The target is a bacterial Peptidase M15A C-terminal domain-containing protein, possibly a single domain of it: MITLTEYYMGRDREFPEEFEGANVEHNAKFLLHQVNGLLKSLNIDNVEVRSGWRPRVINEKVGGSSRSYHIVGRAIDIADPLGGLGIILSQNPEKLRAHQLWLEDPQKTKTWVHLDNGIRKDRESRIFLP

The starting binder is a nanobody (VHH) of 123 residues: QVQLVETGGGLVQAGGSLRLSCVASGGYRIDNHAGWFRQAPGKERDFVAGITSDTRLRYYQDSVKGRFTISRDNAKNTVYLQMNSLKPEDTAVYYCKALLKDAWDPSVKVLVWGRGTLVTVSS

The two are predicted to dock like this:
């Protein structure tokens, strides 16, 4: 299962004031509870974190949106080099809903999946378009 | 020349079983990520199952969960798909896809498709 250490990627120590100011620890604990619950419900034991918490400087360097949920510890990118996890998640919208998660359209993220617990207008698919 | 080669396809009655094998060759070894896809006539290629070696992650498309089992044997450089309780809907060409690493320089990696093996499930 995904740990907070894996999620922070050392950035909590590198950017401690932003980490505290954005309430990242609280948000990340909640996000990982939801994400690990989803993975467990799908019998997925372990995954590789591609991107976790992104301080604003890191988010800009990787070309992320200035409104990215990664900035506040509410989004995660999981490696998916075969594209298979994205397919499984899009076929299980009821489990995404049960864990209060949104999936970015896997056709836009081909080699990773993006999950977040952001607030959006409800959709049966639980898939959003960026 | 890098190759993934699938074997074990064929004709089987509904309810039957098949085991597919996928072997890497050409001086390459299967790295962390390997999986199976399938393509039914007139349809797009669809994911079936995936496996990683270092995390032992195994995951399946819902329609095959409980019936199919993915496994691998690193000593034989092979990935397997055990298919049980086969249905006519499982009829497709099955493709292996894997991340391969060069045996001489493991930093050299390539994502490769196999050529496919046909599975036909008769009612």
């Amino acid at each position: 299962m995904i740990t907070l250490t894996e999620y922070y990627m050392g950035r909590d120590r590198e950017f401690p004031e932003e980490f505290e100011g954005a309430n990242v620890e609280h948000n990340a604990k909640f996000l990982l509870h939801q994400v690990n619950g989803l993975l467990k419900s799908l019998n997925i034991d372990n995954v590789e974190v591609r991107s976790g918490w992104r301080p604003r400087v890191i988010n800009e360097k990787v070309g992320g949106s200035s409104r990215s949920y990664h900035i506040v510890g509410r989004a995660i990118d999981i490696a998916d080099p075969l594209g298979g996890l994205g397919i499984i998640l899009s076929q299980n919208p009821e489990k995404l809903r049960a864990h209060q998660l949104w999936l970015e359209d896997p056709q836009k993220t081909k080699t990773w999946v993006h999950l977040d617990n952001g607030i959006r207008k409800d959709r049966e698919s639980r898939i959003f378009l960026p | 020349q890098v190759q993934l080669v699938e074997t074990g396809g064929g004709l089987v009655q509904a309810g039957g079983s098949l085991r597919l094998s996928c072997v890497a060759s050409g001086g390459y070894r299967i790295d962390n990520h390997a999986g199976w896809f399938r393509q039914a006539p007139g349809k797009e290629r669809d994911f079936v199952a995936g496996i990683t070696s270092d995390t032992r992650l195994r995951y399946y498309q819902d329609s095959v969960k409980g019936r199919f089992t993915i496994s691998r044997d690193n000593a034989k450089n092979t990935v397997y798909l055990q298919m049980n309780s086969l249905k006519p809907e499982d009829t497709a060409v099955y493709y292996c896809k894997a991340l391969l690493k060069d045996a001489w320089d493991p930093s050299v990696k390539v994502l490769v498709w196999g050529r496919g093996t046909l599975v036909t499930v008769s009612s």

Residues are numbered sequentially along each chain, not by an antibody scheme. One side of the target site is a largely polar loop, Ile44 to Glu48, with Glu6 on a nearby helix. The other is more hydrophobic, with Pro81 and Leu82 in a loop and Gly84, Leu85, Ile87 and Ile88 in the helix that follows.

Every structure and outcome described here is computed, not measured. Each step modifies the reference, meaning the best design so far. The first reference is the starting nanobody, which has no reliably predicted position on the target.

## Step 1: Y59W

Replacing Tyr59 in CDR2 with tryptophan is predicted to be deleterious. The side chain stays aromatic but grows and loses its hydroxyl. Neither version docks convincingly, so contacts cannot explain the difference, and Tyr59 stays.

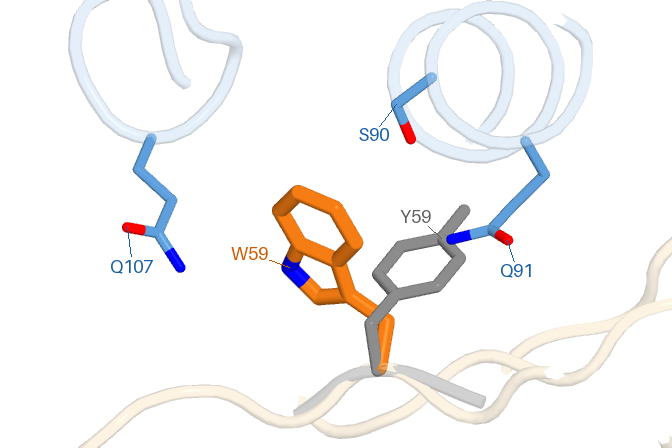
Y59W near target Ser90, Gln91 and Gln107, with the old binder laid onto the new pose (old side chain gray, new one orange, target residues blue). The close-ups each come from a single predicted structure, whose polar contacts are dashed; the discussion ignores those that don't recur across predictions.

## Step 2: A34L/R58E

With A34L in CDR1 and R58E in CDR2, computed binding goes down. One change adds hydrophobic bulk and the other reverses a charge. The pose remains uncertain and neither change can be singled out, so both are dropped.

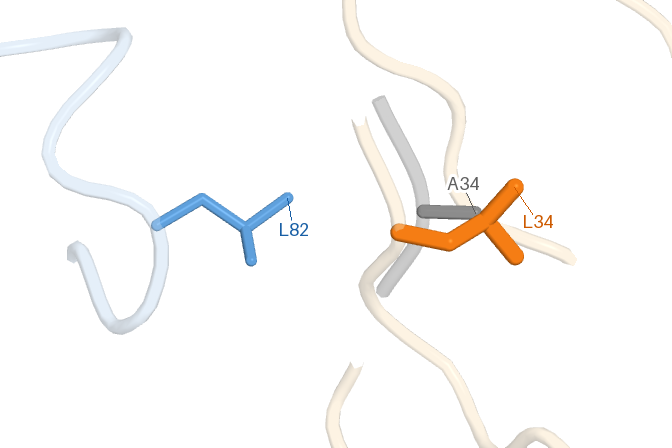
A34L beside target Leu82.

## Step 3: H33I/G35F

The CDR1 variant H33I/G35F is predicted to bind more weakly. Both new side chains are hydrophobic, which generally pays only when they meet a matching surface. No dependable pose emerges to show such a match, and the reference is unchanged.

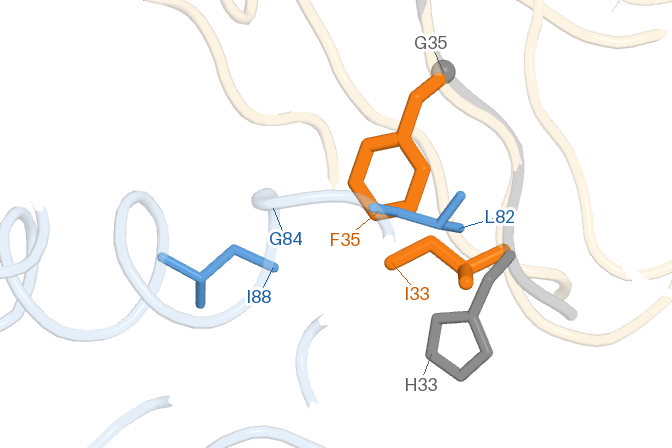
H33I/G35F with target Leu82, Gly84 and Ile88, the old binder laid onto the new pose.

## Step 4: A34S/G35S

Placing serines at binder positions 34 and 35 lowers computed binding. Small polar residues thus do not settle the nanobody on the target either, and there are no trustworthy contacts to interpret. The starting design remains the reference.

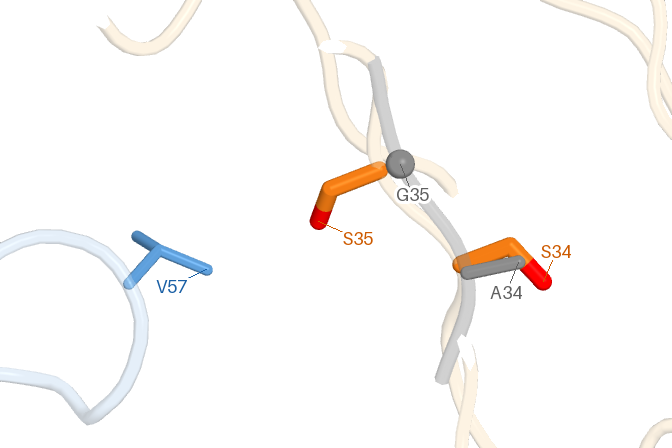
A34S/G35S with target Val57, the old binder laid onto the new pose.

## Step 5: T52R/R56Q

With T52R/R56Q in CDR2, the modelled interface improves. The nanobody now takes a well-defined pose, in which its Arg52 forms a salt bridge with target Glu48 and a hydrogen bond to the backbone of target Asn46. Binder Gln56 makes no consistent contact.

The loop keeps its net charge, but its arginine now sits where it reaches a carboxylate. That makes Arg52 the likelier contributor, although the two changes are not tested apart. Both enter the reference.

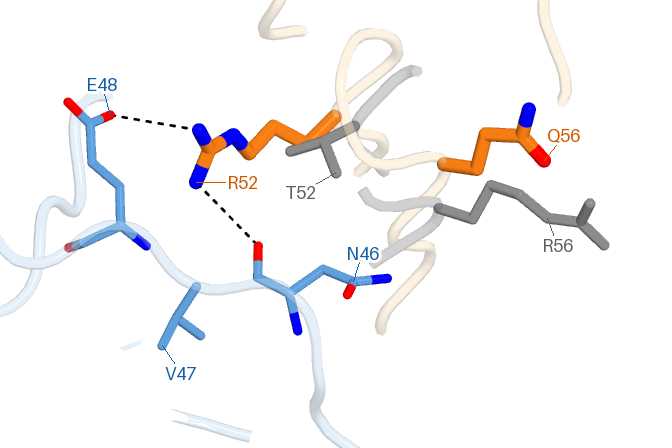
T52R/R56Q with target Asn46, Val47 and Glu48.

## Step 6: G35S/Y59D

Combining G35S with Y59D sends computed binding sharply down. In the reference, binder Tyr59 rests against target Gly84 and Ile88, while binder Gly35 grazes target Leu82. The variant loses its defined pose.

A glycine in a helix leaves a shallow surface that can accommodate a ring. Putting a short, charged aspartate against it is plausibly costly, though the serine may contribute. Neither change is kept.

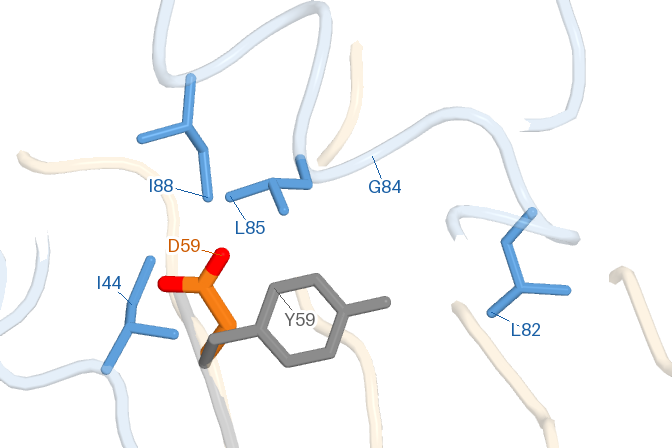
Y59D laid onto the earlier pose, with target Ile44, Leu82, Gly84, Leu85 and Ile88.

## Step 7: R58T

The single CDR2 change R58T is predicted to be deleterious. Neither arginine nor threonine contacts the target consistently here, yet binder Thr55 loses its packing and a backbone hydrogen bond with target Asn46. Arg58 may therefore help hold the loop in shape, and it is retained.

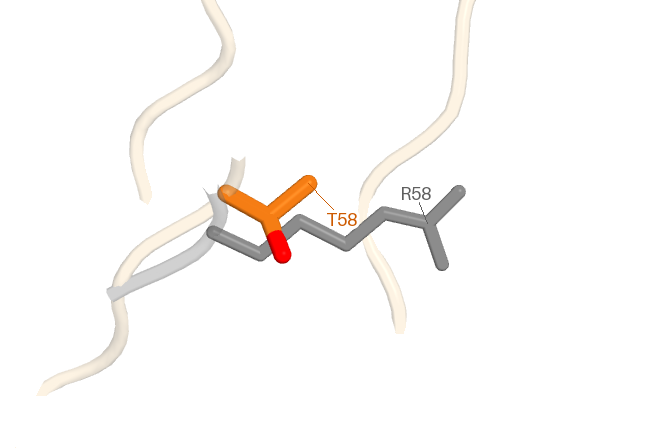
R58T, with no target residue close enough to be drawn.

## Step 8: A98L

With A98L in CDR3, the nanobody is predicted to bind much more weakly. Binder Ala98 only brushes target Leu82, and with leucine in its place no reliable pose remains. A light contact need not mean spare room: the larger side chain may crowd the interface or the binder's own loops. Ala98 stays.

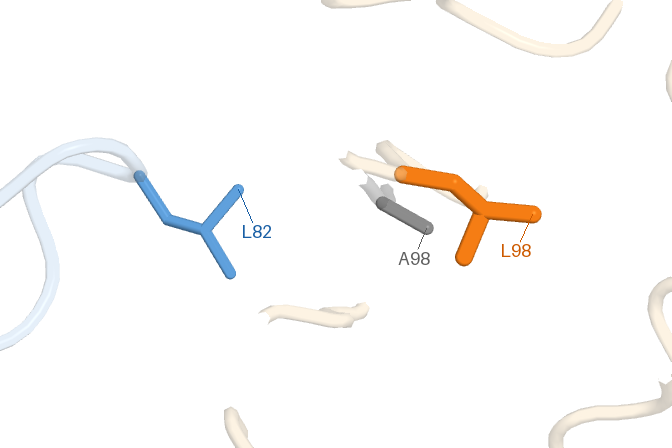
A98L beside target Leu82.

## Step 9: T55R

Changing Thr55 in CDR2 to arginine raises computed binding greatly. Threonine already packs against target Asn46 and hydrogen-bonds with it. Arginine preserves those interactions, adds a hydrogen bond to the backbone of target Val47, and extends the packing to Val47 and Glu48. Its long chain and hydrogen-donating tip appear well suited to this acidic loop.

Elsewhere, binder Tyr59 gains contact with target Ile44, and framework Lys65 bonds to the backbone of target Leu42. Binder Arg52 gives up its hydrogen bond to Asn46, and binder Leu57 its packing against Ile44, suggesting that the interface shifts as a whole. T55R is carried forward.

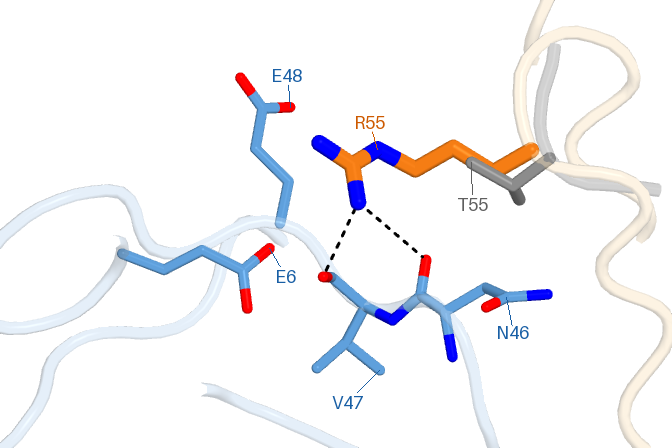
T55R with target Glu6, Asn46, Val47 and Glu48.

## Step 10: G35Y/R55G

Under G35Y/R55G, the modelled interface deteriorates severely, and the binder can no longer be placed with confidence. Glycine removes the side chain that lies along target Asn46 to Glu48 and makes CDR2 more flexible. Tyrosine adds a large ring where binder Gly35 just reaches target Leu82. Either could be disruptive, and both are discarded.

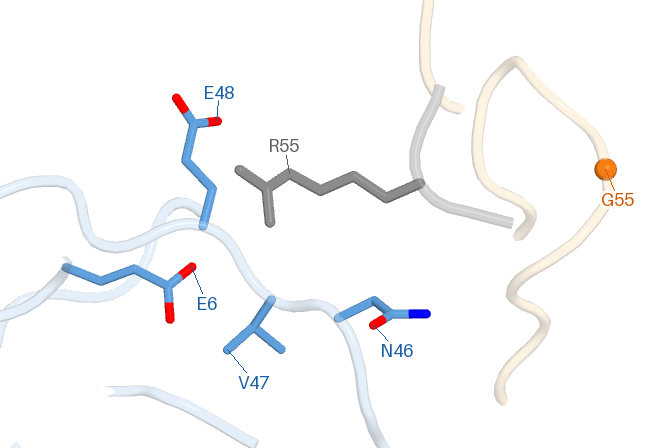
R55G laid onto the earlier pose, with target Glu6, Asn46, Val47 and Glu48.

## Step 11: W104S/L111M

The CDR3 pair W104S/L111M is predicted to be beneficial. Binder Leu111 only skims target Pro81 and Leu82, whereas Met111 packs against both. Methionine is longer and unbranched, which probably helps it adapt to this hydrophobic patch.

Position 104 has no persistent target contact before or after, but an indirect benefit from removing the tryptophan cannot be excluded. Both changes join the reference.

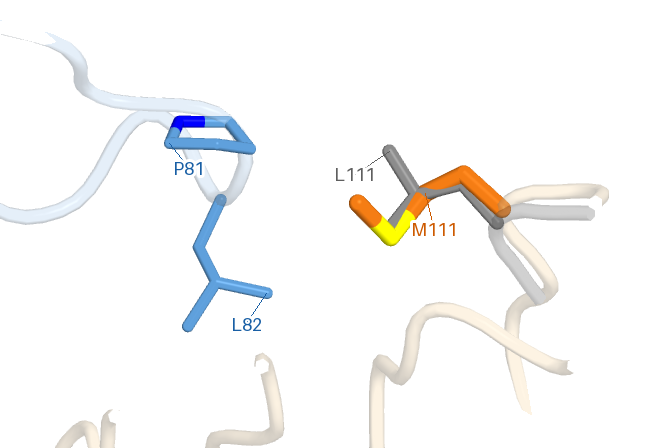
L111M with target Pro81 and Leu82.

## Step 12: S107G

S107G in CDR3 is predicted to be neutral. Neither serine nor glycine engages the target steadily, which fits the lack of a clear effect. The reference keeps Ser107.

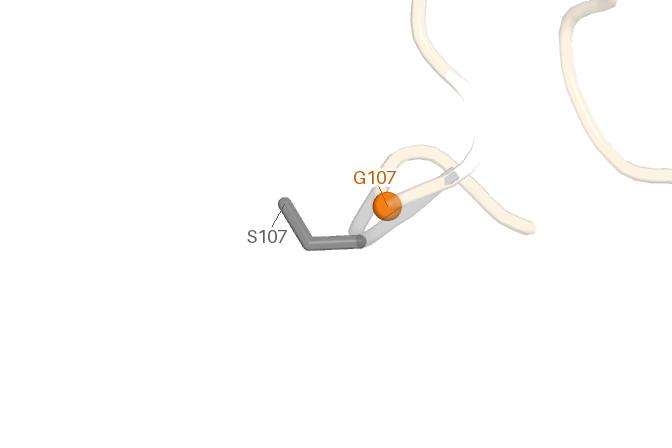
S107G, with no target residue near enough to appear.

## Step 13: R52H/L57N

Computed binding falls steeply with R52H/L57N in CDR2. Histidine, shorter and mostly uncharged, loses both the salt bridge and the packing that Arg52 makes with target Glu48. Binder Asn57 packs against target Asn46, replacing leucine's faint contacts along Ile44 to Val47.

The losses spread: binder Arg55 no longer packs against target Val47 and Glu48, and binder Lys65 loses its bond to target Leu42. The missing salt bridge is a likely cause, though L57N may share the responsibility. The pair is set aside.

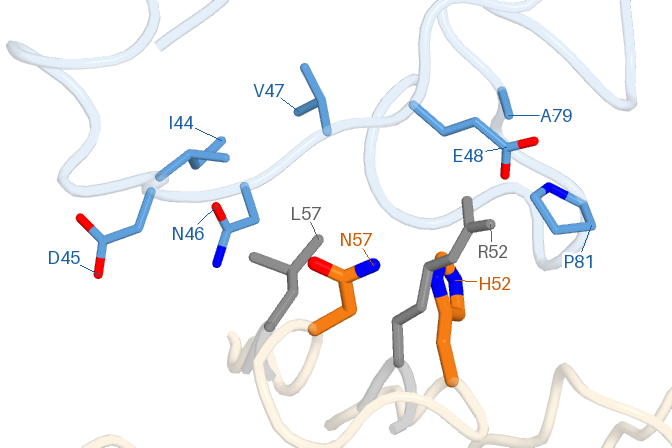
R52H/L57N with target Ile44 to Glu48, Ala79 and Pro81.

## Step 14: R52K/Y59N

The R52K/Y59N variant is predicted to bind far more weakly, and its pose is uncertain. Lysine keeps the positive charge that faces target Glu48, but lacks arginine's flat group for pairing with a carboxylate. Asparagine removes the ring that covers target Ile44, Gly84 and Ile88. Because the changes come together, it is unknown whether lysine alone would serve. Arg52 and Tyr59 remain.

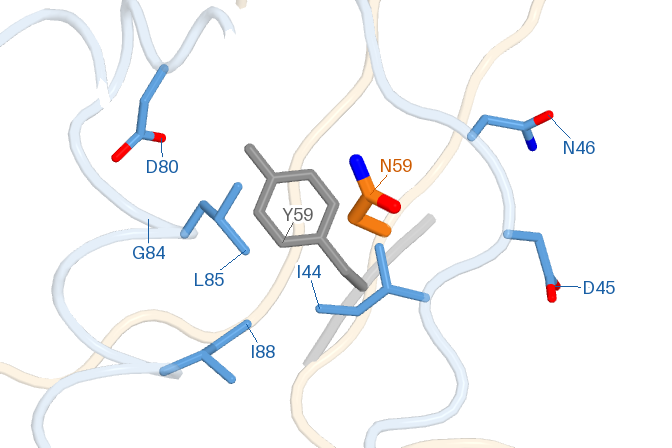
Y59N with target residues including Ile44, Gly84, Leu85 and Ile88.

## Step 15: Q56L/K97Q

Pairing Q56L in CDR2 with K97Q in CDR3 is predicted to be strongly deleterious. Binder position 56 has only a marginal contact with target Asn46 in either form. Binder Gln97 still packs against target Leu82, but lacks the hydrogen bond that Lys97 donates to its backbone.

Lysine's reach and charge may be what secures that bond, although an effect of Leu56 is not ruled out. Neither change is adopted.

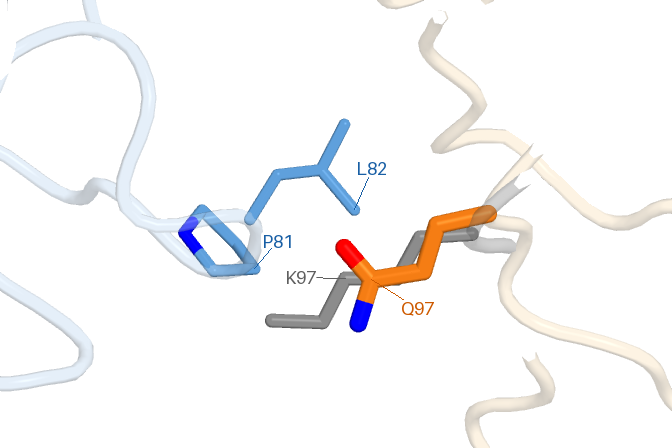
K97Q with target Pro81 and Leu82.

## Step 16: R55Y

With R55Y alone, the modelled interface deteriorates greatly. In the current reference, binder Arg55 forms a salt bridge with target Glu6 as well as hydrogen bonds with target Asn46 and Val47. Tyrosine retains packing against Asn46 and Glu48 but makes none of these polar interactions. Bulk alone seems insufficient at this position, and Arg55 stays.

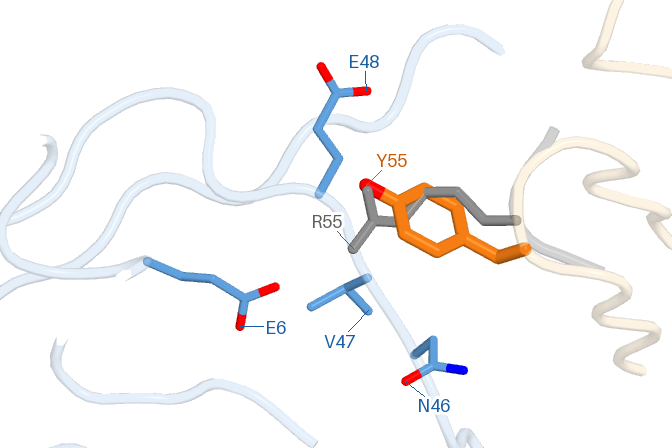
R55Y with target Glu6, Asn46, Val47 and Glu48.

## What this target wants from a binder

The best design is the reference from step 11, carrying T52R/R56Q, T55R and W104S/L111M: QVQLVETGGGLVQAGGSLRLSCVASGGYRIDNHAGWFRQAPGKERDFVAGIRSDRQLRYYQDSVKGRFTISRDNAKNTVYLQMNSLKPEDTAVYYCKALLKDASDPSVKVMVWGRGTLVTVSS

It has a confidently modelled interface and is predicted to bind much more tightly than the starting nanobody.

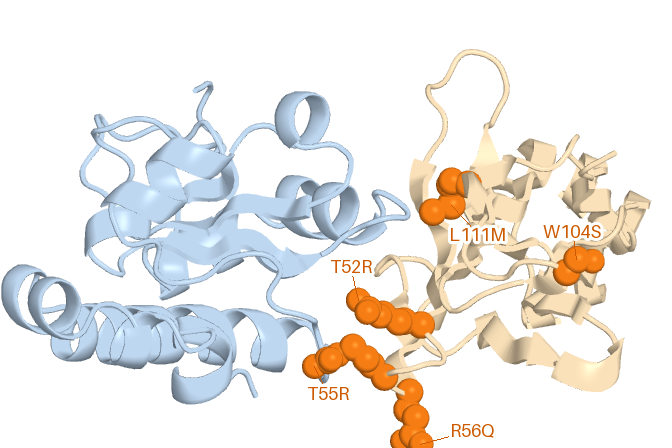
The final complex, with the target pale blue, the binder pale orange and the side chains that differ from the start as orange spheres.

On the polar side of the site, the predictions favor arginine at binder positions 52 and 55. Arg52 pairs with target Glu48, while Arg55 reaches target Glu6 and the backbone of Asn46 and Val47. The evidence is firmest at position 55, where single changes put arginine well ahead of both threonine and tyrosine.

On the hydrophobic side, they favor aromatic rings against the helix and flexible side chains around the loop. Binder Tyr59 covers target Ile44, Gly84 and Ile88, and framework Phe47 meets target Gly84, Ile87 and Ile88. Binder His33 and Met111 pack against target Pro81 and Leu82, while binder Lys97 adds a hydrogen bond to the Leu82 backbone. The nanobody's framework also supplies hydrogen bonds, from Asp46 to target Gln91 and from Lys65 to target Leu42, though no step tests the framework positions.

The predictions disfavor leucine at binder position 98 and threonine at 58, even though the original residues make little or no contact. Variants that replace Gly35, Arg52 or Lys97, or put a small polar residue at 59, also fare poorly, although each carries a second change. What they favor overall is a binder that offers long, positively charged hydrogen-bond donors to the acidic loop and packs around target Leu82 and Ile88 without crowding them.